The starting design is a 67-residue minibinder with three helices, set against a DUF3783 domain-containing protein from Pectinatus.

Target sequence: MDKRKEEKILLYNFSDEEYLNQISGIFKALRIQVVILKPEDYCQKIGYLLKLPGFSVVERDEDKDFDFNHEVLVFYNIKNKRLDEVLKKLRNADIEIIYKAVVTPLNRFWSLERLCLSIQKEHGYILEQKSKNE

Starting design: SPEEARARAYFADLFGEDSGPLSEEARSPESQREFVDEVAEIARQLGLRDSARARRFARDLLRELLQ

Predicted complex (target, then binder):
């Protein structure tokens, strides 16, 4: 008997408890598993944080910290039609989270830190291109 | 080989049937090298112990994902 992979959303850097509860409630109402990440999870592979088989914990350098000042959503195993529904629910609730990524076969091997920086780089590039075109 | 078949089944299960467009960063040479390194290591642990064969397996799998 094959087990179905669960739909999951990882939430990172949500410091406002009421906002976090509001967003988590939306996802839970859609029957999506919510995973609240800790600040120290920056060093872990995305696949490990998703509890996928074959991913090992990475030892954290206790002298290192990752200072990322943006709320992040990471979507796992959510089909395109379902993802559209999730995004619509967020929009209808006036929730705008700019830093979003979908888990792929490649980025599940990245650290959370690398994923966050990759999203930030893409956003910065978009803003830079708009500035040059103006 | 039995080792290669086991590794292929493992990754097929791990990745599932979810496919969508890969981002430009995911397609980068750095991301591709990291994929090959990580996948080859898991393949070696699953019994594909020849490093050259494990890396070739990983590159073949990457090529399939990039198609």

Every structure here is predicted, and every binding outcome is computed from those structures rather than measured.

The binder covers a largely nonpolar stretch of the target, where Pro105, Leu106 and Phe109 meet binder residues Phe15, Leu22, Phe35, Val39, Leu62 and Leu65. Binder Tyr10 hydrogen-bonds to the target backbone at Pro53 and Gly54, and binder Ser31 to target Trp110. From helix 2, Glu34 and Glu38 form salt bridges with target Arg114 and Lys45, respectively. Each design is made from and compared with the incumbent, the best design so far.

## Phe15Tyr

Binder Phe15, in helix 1, rests against target Pro105, Arg108 and Phe109. The predicted effect of Phe15Tyr on binding is strongly detrimental. No reliable pose emerges, but the added hydroxyl may be costly to bury without a partner.

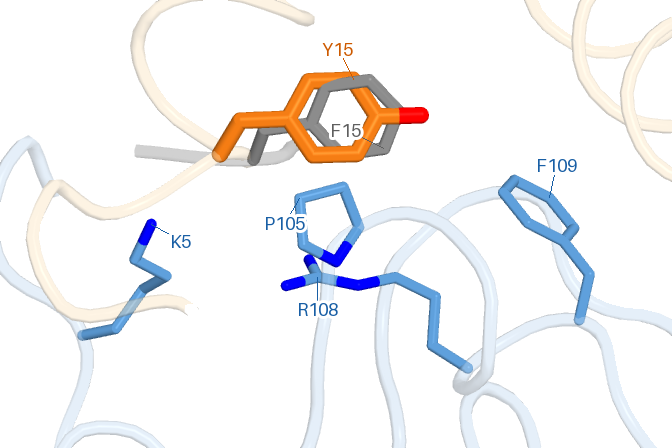
Phe15Tyr near target Lys5, Pro105, Arg108 and Phe109, with the old side chain gray, the new one orange and target residues blue. In every panel, a dashed line is a polar contact in that particular model; the description keeps to bonds found in a majority of the models.

## Glu38Ile

Binder Glu38 pairs with target Lys45 and touches Phe109. With Glu38Ile, the modelled association is heavily disfavored relative to the incumbent. The binder's placement becomes uncertain. Isoleucine cannot form the salt bridge, though the trouble may instead be its branched bulk in helix 2.

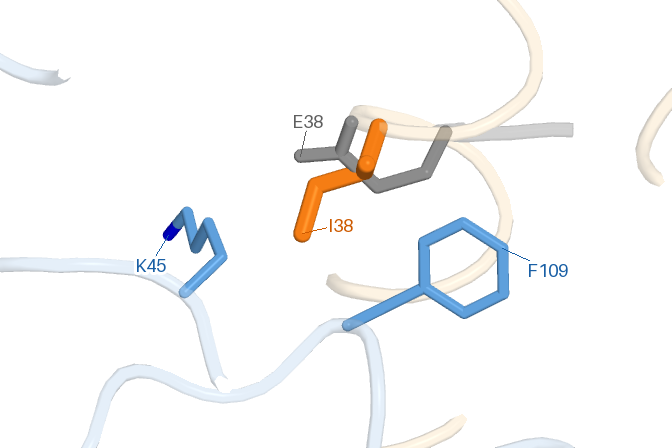
Glu38Ile beside target Lys45 and Phe109.

## Leu62Gln

Binder Leu62, in helix 3, touches target Leu106. The computed effect of Leu62Gln on binding is sharply negative. The new contacts cannot be read with confidence; a polar amide may disturb nonpolar packing, perhaps within the binder itself.

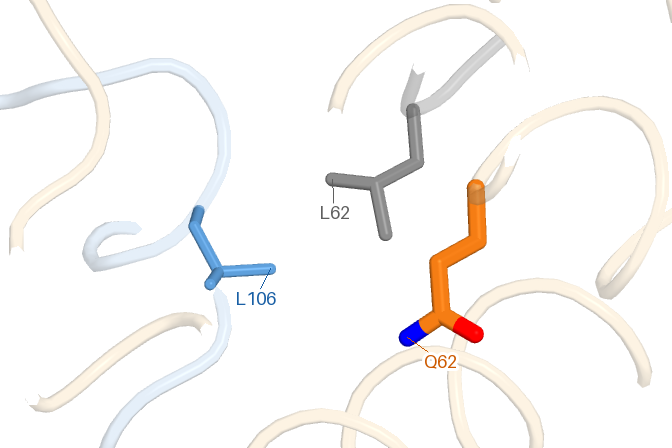
Leu62Gln beside target Leu106.

## Ser31Ala

Binder Ser31, in helix 2, lies against target Trp110 and hydrogen-bonds to it. Ser31Ala is expected to leave the binder less able to bind. The pose is uncertain, but loss of the hydrogen-bonding hydroxyl is a plausible cause.

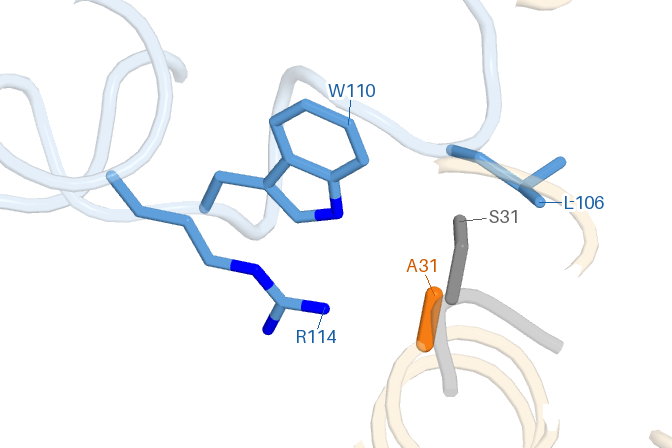
Ser31Ala among target Leu106, Trp110 and Arg114.

## Glu25Leu

Glu25, in a binder loop, contacts target Trp110 and Ser118. The Glu25Leu form is predicted to grip the target less tightly. It yields no dependable pose, and a bulky nonpolar group may simply be ill suited to this partly polar spot.

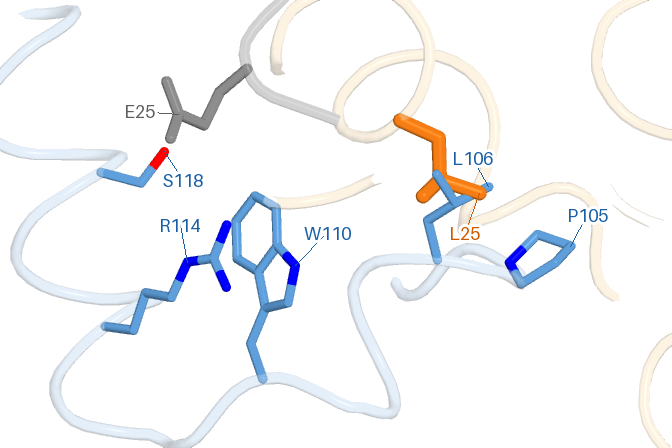
Glu25Leu, laid onto the earlier design's pose, near target Trp110, Arg114 and Ser118.

## Glu30Phe

Binder Glu30, in helix 2, only grazes target Arg114. The modelled effect of Glu30Phe on binding is detrimental. With no trustworthy placement the cause is unclear, though this position may prefer a flexible polar side chain to a ring.

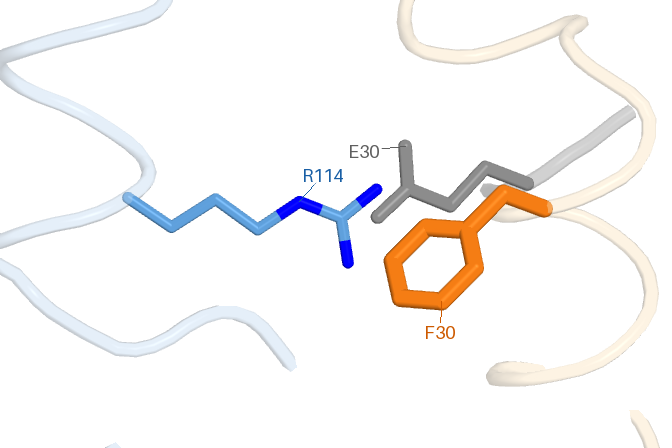
Glu30Phe beside target Arg114.

## Phe15Trp

This replacement enlarges the binder ring that meets target Pro105, Arg108 and Phe109. With Phe15Trp, the predicted association is about on par with the incumbent, which remains the starting design.

Tryptophan keeps only the Pro105 contact. Nearby, binder Asp13 gains a salt bridge to target Arg4, while binder Leu14 loses its hold on target Lys5 and Pro53, so the shifts may cancel. Tolerance of this larger ring suggests that tyrosine's problem is its hydroxyl rather than its size.

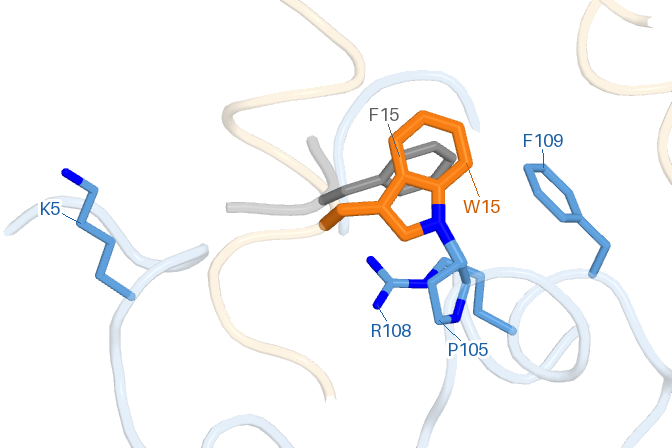
Phe15Trp near target Lys5, Pro105, Arg108 and Phe109.

## Ala26Asp

Ala26, in the binder loop before helix 2, makes only glancing contact with target Leu106 and Trp110. The computed effect of Ala26Asp on binding is strongly positive, and this design becomes the incumbent.

Aspartate hydrogen-bonds to target Thr104 and sits against both Thr104 and Leu106. Binder Glu30 also gains a salt bridge to target Arg114. The short carboxylate probably anchors the loop by reaching a polar partner that alanine cannot use.

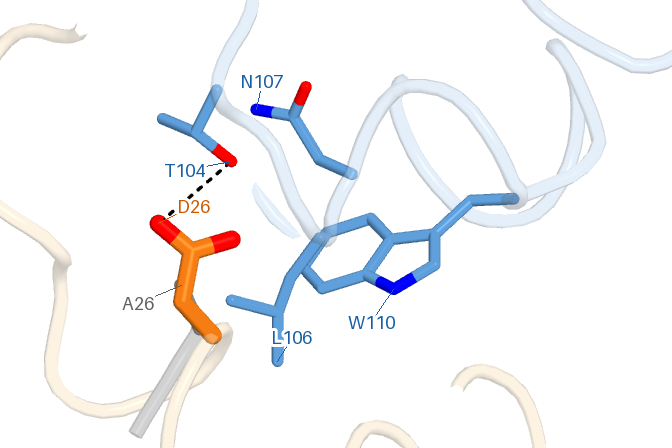
Ala26Asp among target Thr104, Leu106, Asn107 and Trp110.

## Glu34Phe/Glu38Tyr/Leu65Met

Binder Glu34 and Glu38 pair with target Arg114 and Lys45, while Leu65, in helix 3, touches target Pro105. Glu34Phe/Glu38Tyr/Leu65Met is expected to leave the binder less able to bind.

Both new rings meet target Phe109. Tyr38 also lies along target Pro53, Gly54 and Phe55, hydrogen-bonding to the Pro53 backbone, and Met65 touches target Pro105 and Leu106. However, the salt bridges disappear, binder Tyr10 loses its own bond to Pro53, and binder Phe15 leaves Phe109. The new packing may displace more useful contacts, but no single replacement can be blamed.

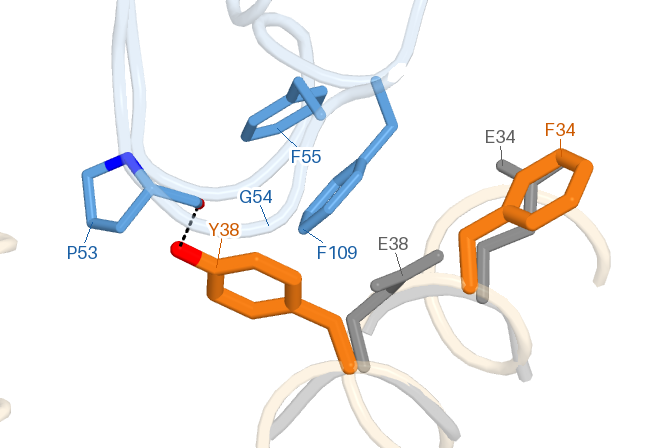
Glu38Tyr and Glu34Phe near target Pro53, Gly54, Phe55 and Phe109, with the old binder laid onto the new pose.

## Glu17Tyr

Glu17, in the binder loop after helix 1, has no lasting contact with the target. The Glu17Tyr form is predicted to grip about as tightly as the incumbent and is not kept. The ring reaches target Arg4 and Lys5, but leaning on these flexible side chains apparently adds little.

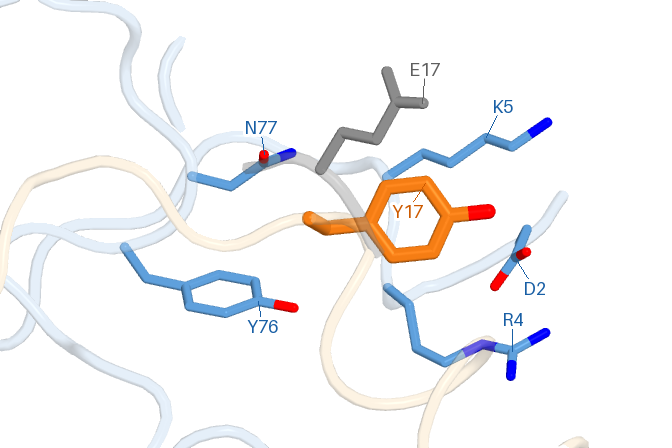
Glu17Tyr near target Asp2, Arg4 and Lys5, with the old binder laid onto the new pose.

## Glu17Pro

The same unengaged binder glutamate now becomes proline. The modelled effect of Glu17Pro on binding is roughly neutral, so the incumbent stands. Proline also stays clear of the target. Binder Leu14 and Leu62 lose touch with target Pro53 and Leu106, respectively, suggesting that those contacts are dispensable.

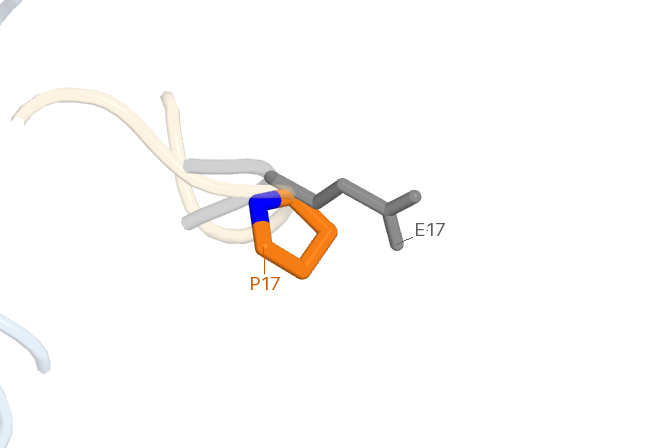
Glu17Pro, with no target residue close enough to be drawn.

## Glu38Gly

This replacement removes the binder side chain that pairs with target Lys45 and touches Phe109. With Glu38Gly, the predicted association is favored over the incumbent, and the replacement is carried forward alongside Ala26Asp.

Glycine scarcely reaches either residue. Binder Tyr10 and Phe35 gain packing against target Pro53 and Pro105, respectively, while binder Leu62 leaves Leu106. Removing bulk may let the helices settle more snugly, which would also fit the isoleucine result. The Lys45 salt bridge appears unnecessary.

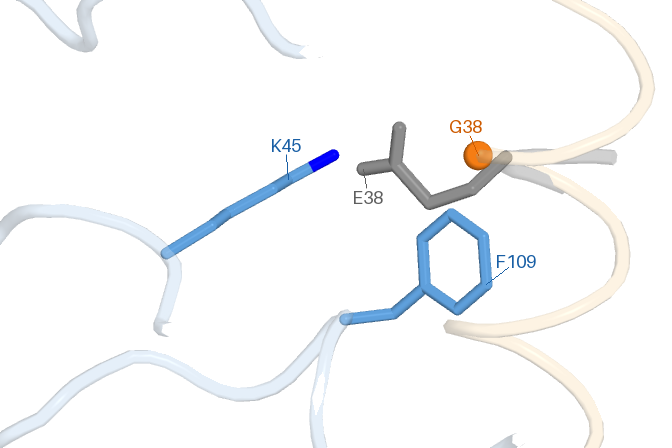
Glu38Gly beside target Lys45 and Phe109.

## Val39Leu

Binder Val39, in helix 2, rests on target Phe109. The computed effect of Val39Leu on binding is about neutral, and valine stays. Leucine keeps that contact, so either aliphatic group seems adequate, although binder Asp13 and Leu14 lose links to target Arg4 and Leu52.

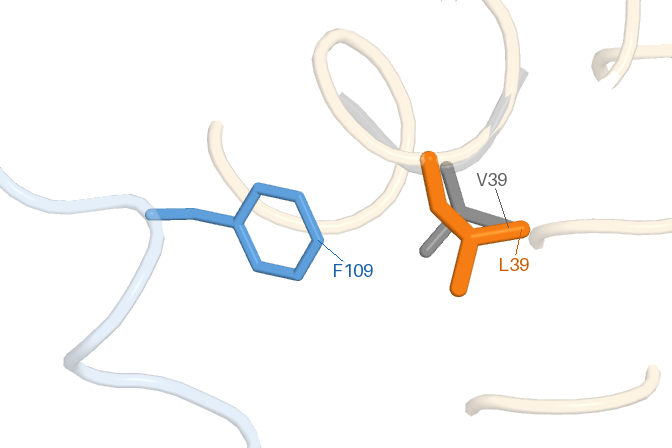
Val39Leu beside target Phe109.

## Leu14Phe/Glu25Ala/Glu30Arg

In the incumbent, Leu14 touches target Leu52 and Pro53, and its backbone hydrogen-bonds to Arg108. Binder Glu25 contacts target Trp110 and hydrogen-bonds to Ser118, and both it and Glu30 pair with target Arg114. Leu14Phe/Glu25Ala/Glu30Arg is expected to leave the binder better able to bind, and all three replacements are carried forward.

Phe14 lies against target Pro105, Arg108 and Phe109, while binder Phe15 gives up Pro105 and Arg108. Ala25 still touches Trp110, and Arg30 rests against Arg114 despite their like charges. The new aromatic packing may outweigh the lost salt bridges, but the individual contributions are not separated.

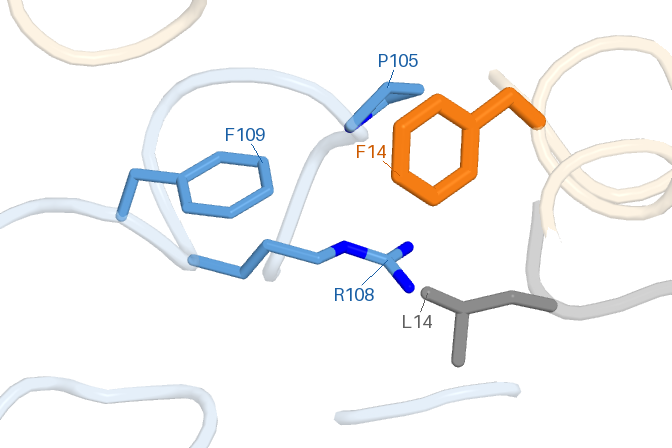
Leu14Phe near target Pro105, Arg108 and Phe109, with the old binder laid onto the new pose.

## Ser31Trp

Binder Ser31 still hydrogen-bonds to target Trp110. The Ser31Trp form is predicted to grip far less tightly. No convincing pose results; the indole probably crowds the site as well as removing the hydroxyl. Together with the alanine result, this suggests a need for a small polar residue.

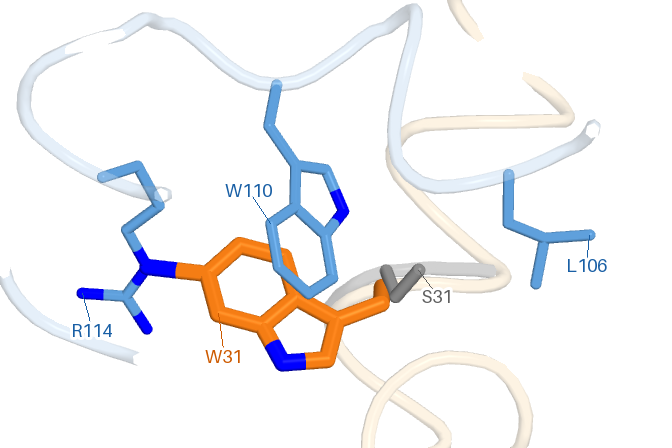
Ser31Trp among target Leu106, Trp110 and Arg114.

## Ile42Leu

Binder Ile42, in helix 2, fits against target Gly54, Phe55 and Phe109. The modelled effect of Ile42Leu on binding is detrimental. Leucine retains Gly54 and Phe109 but misses Phe55, so side-chain shape seems to matter even at equal size.

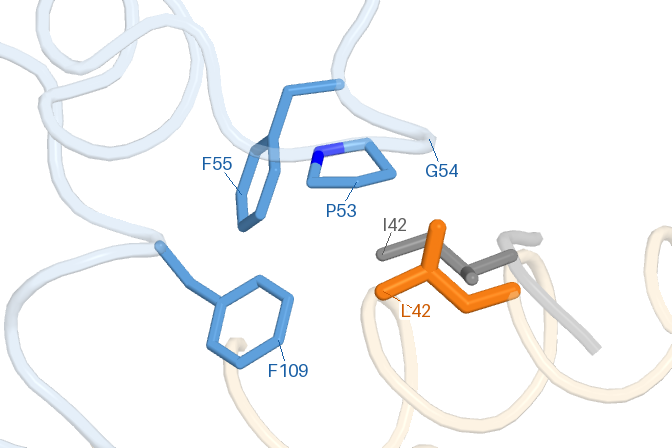
Ile42Leu near target Pro53, Gly54, Phe55 and Phe109.

## Glu34Tyr/Gly38Lys/Ile42Thr

Along binder helix 2, Glu34 bonds with target Trp110 and Arg114, Gly38 skims Phe109, and Ile42 meets Gly54, Phe55 and Phe109. With Glu34Tyr/Gly38Lys/Ile42Thr, the predicted association is strongly disfavored relative to the incumbent.

Tyr34 instead hydrogen-bonds to target Lys45, and both it and Lys38 touch Phe109. Thr42 makes no consistent contact, and binder Tyr10 loses its bond to the target Pro53 backbone. Lost polar links, restored bulk at 38 and lost packing at 42 could each contribute.

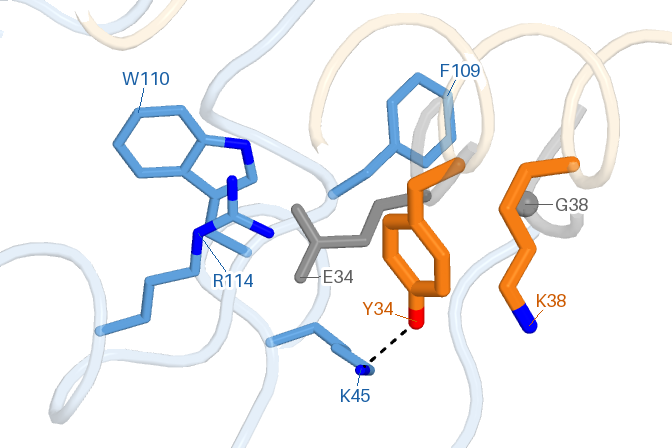
Glu34Tyr and Gly38Lys near target Lys45, Phe109, Trp110 and Arg114.

## The best design and what the target wants

The best design carries Leu14Phe/Glu25Ala/Ala26Asp/Glu30Arg/Glu38Gly. It is predicted to bind far better than the starting design, with a confidently modelled interface.

Final sequence: SPEEARARAYFADFFGEDSGPLSEADRSPRSQREFVDGVAEIARQLGLRDSARARRFARDLLRELLQ

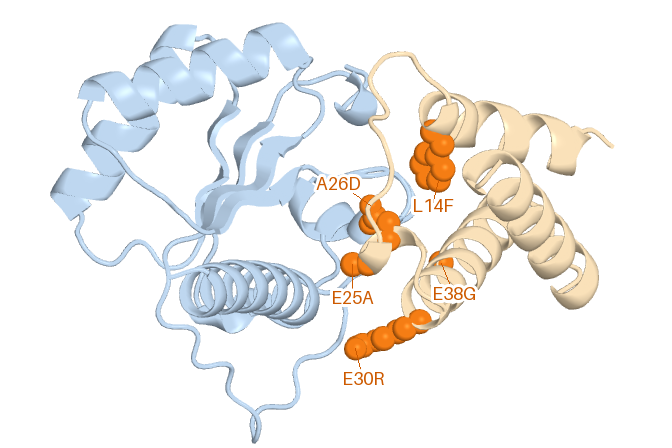
The whole final complex, with the target pale blue, the binder pale orange and side chains that differ from the start as orange spheres.

The predictions favor nonpolar cover over target Pro105, Leu106 and Phe109, supplied by aromatic rings at binder positions 14 and 35 and aliphatic groups at 22, 39 and 65. Isoleucine at 42 extends that cover to target Phe55. Around this patch they favor well-placed polar groups: binder Asp26 at target Thr104 and a small Ser31 at Trp110. Binder Tyr10 at the Pro53 backbone and Glu34 at Trp110 and Arg114 complete the rim, though neither is tested alone.

Glycine fares best of the residues tried at binder position 38, while 17 and 39 tolerate the replacements tried. The predictions argue against tyrosine at 15, glutamine at 62, bulky nonpolar groups at 25 or 30, and large side chains at 31 or 38.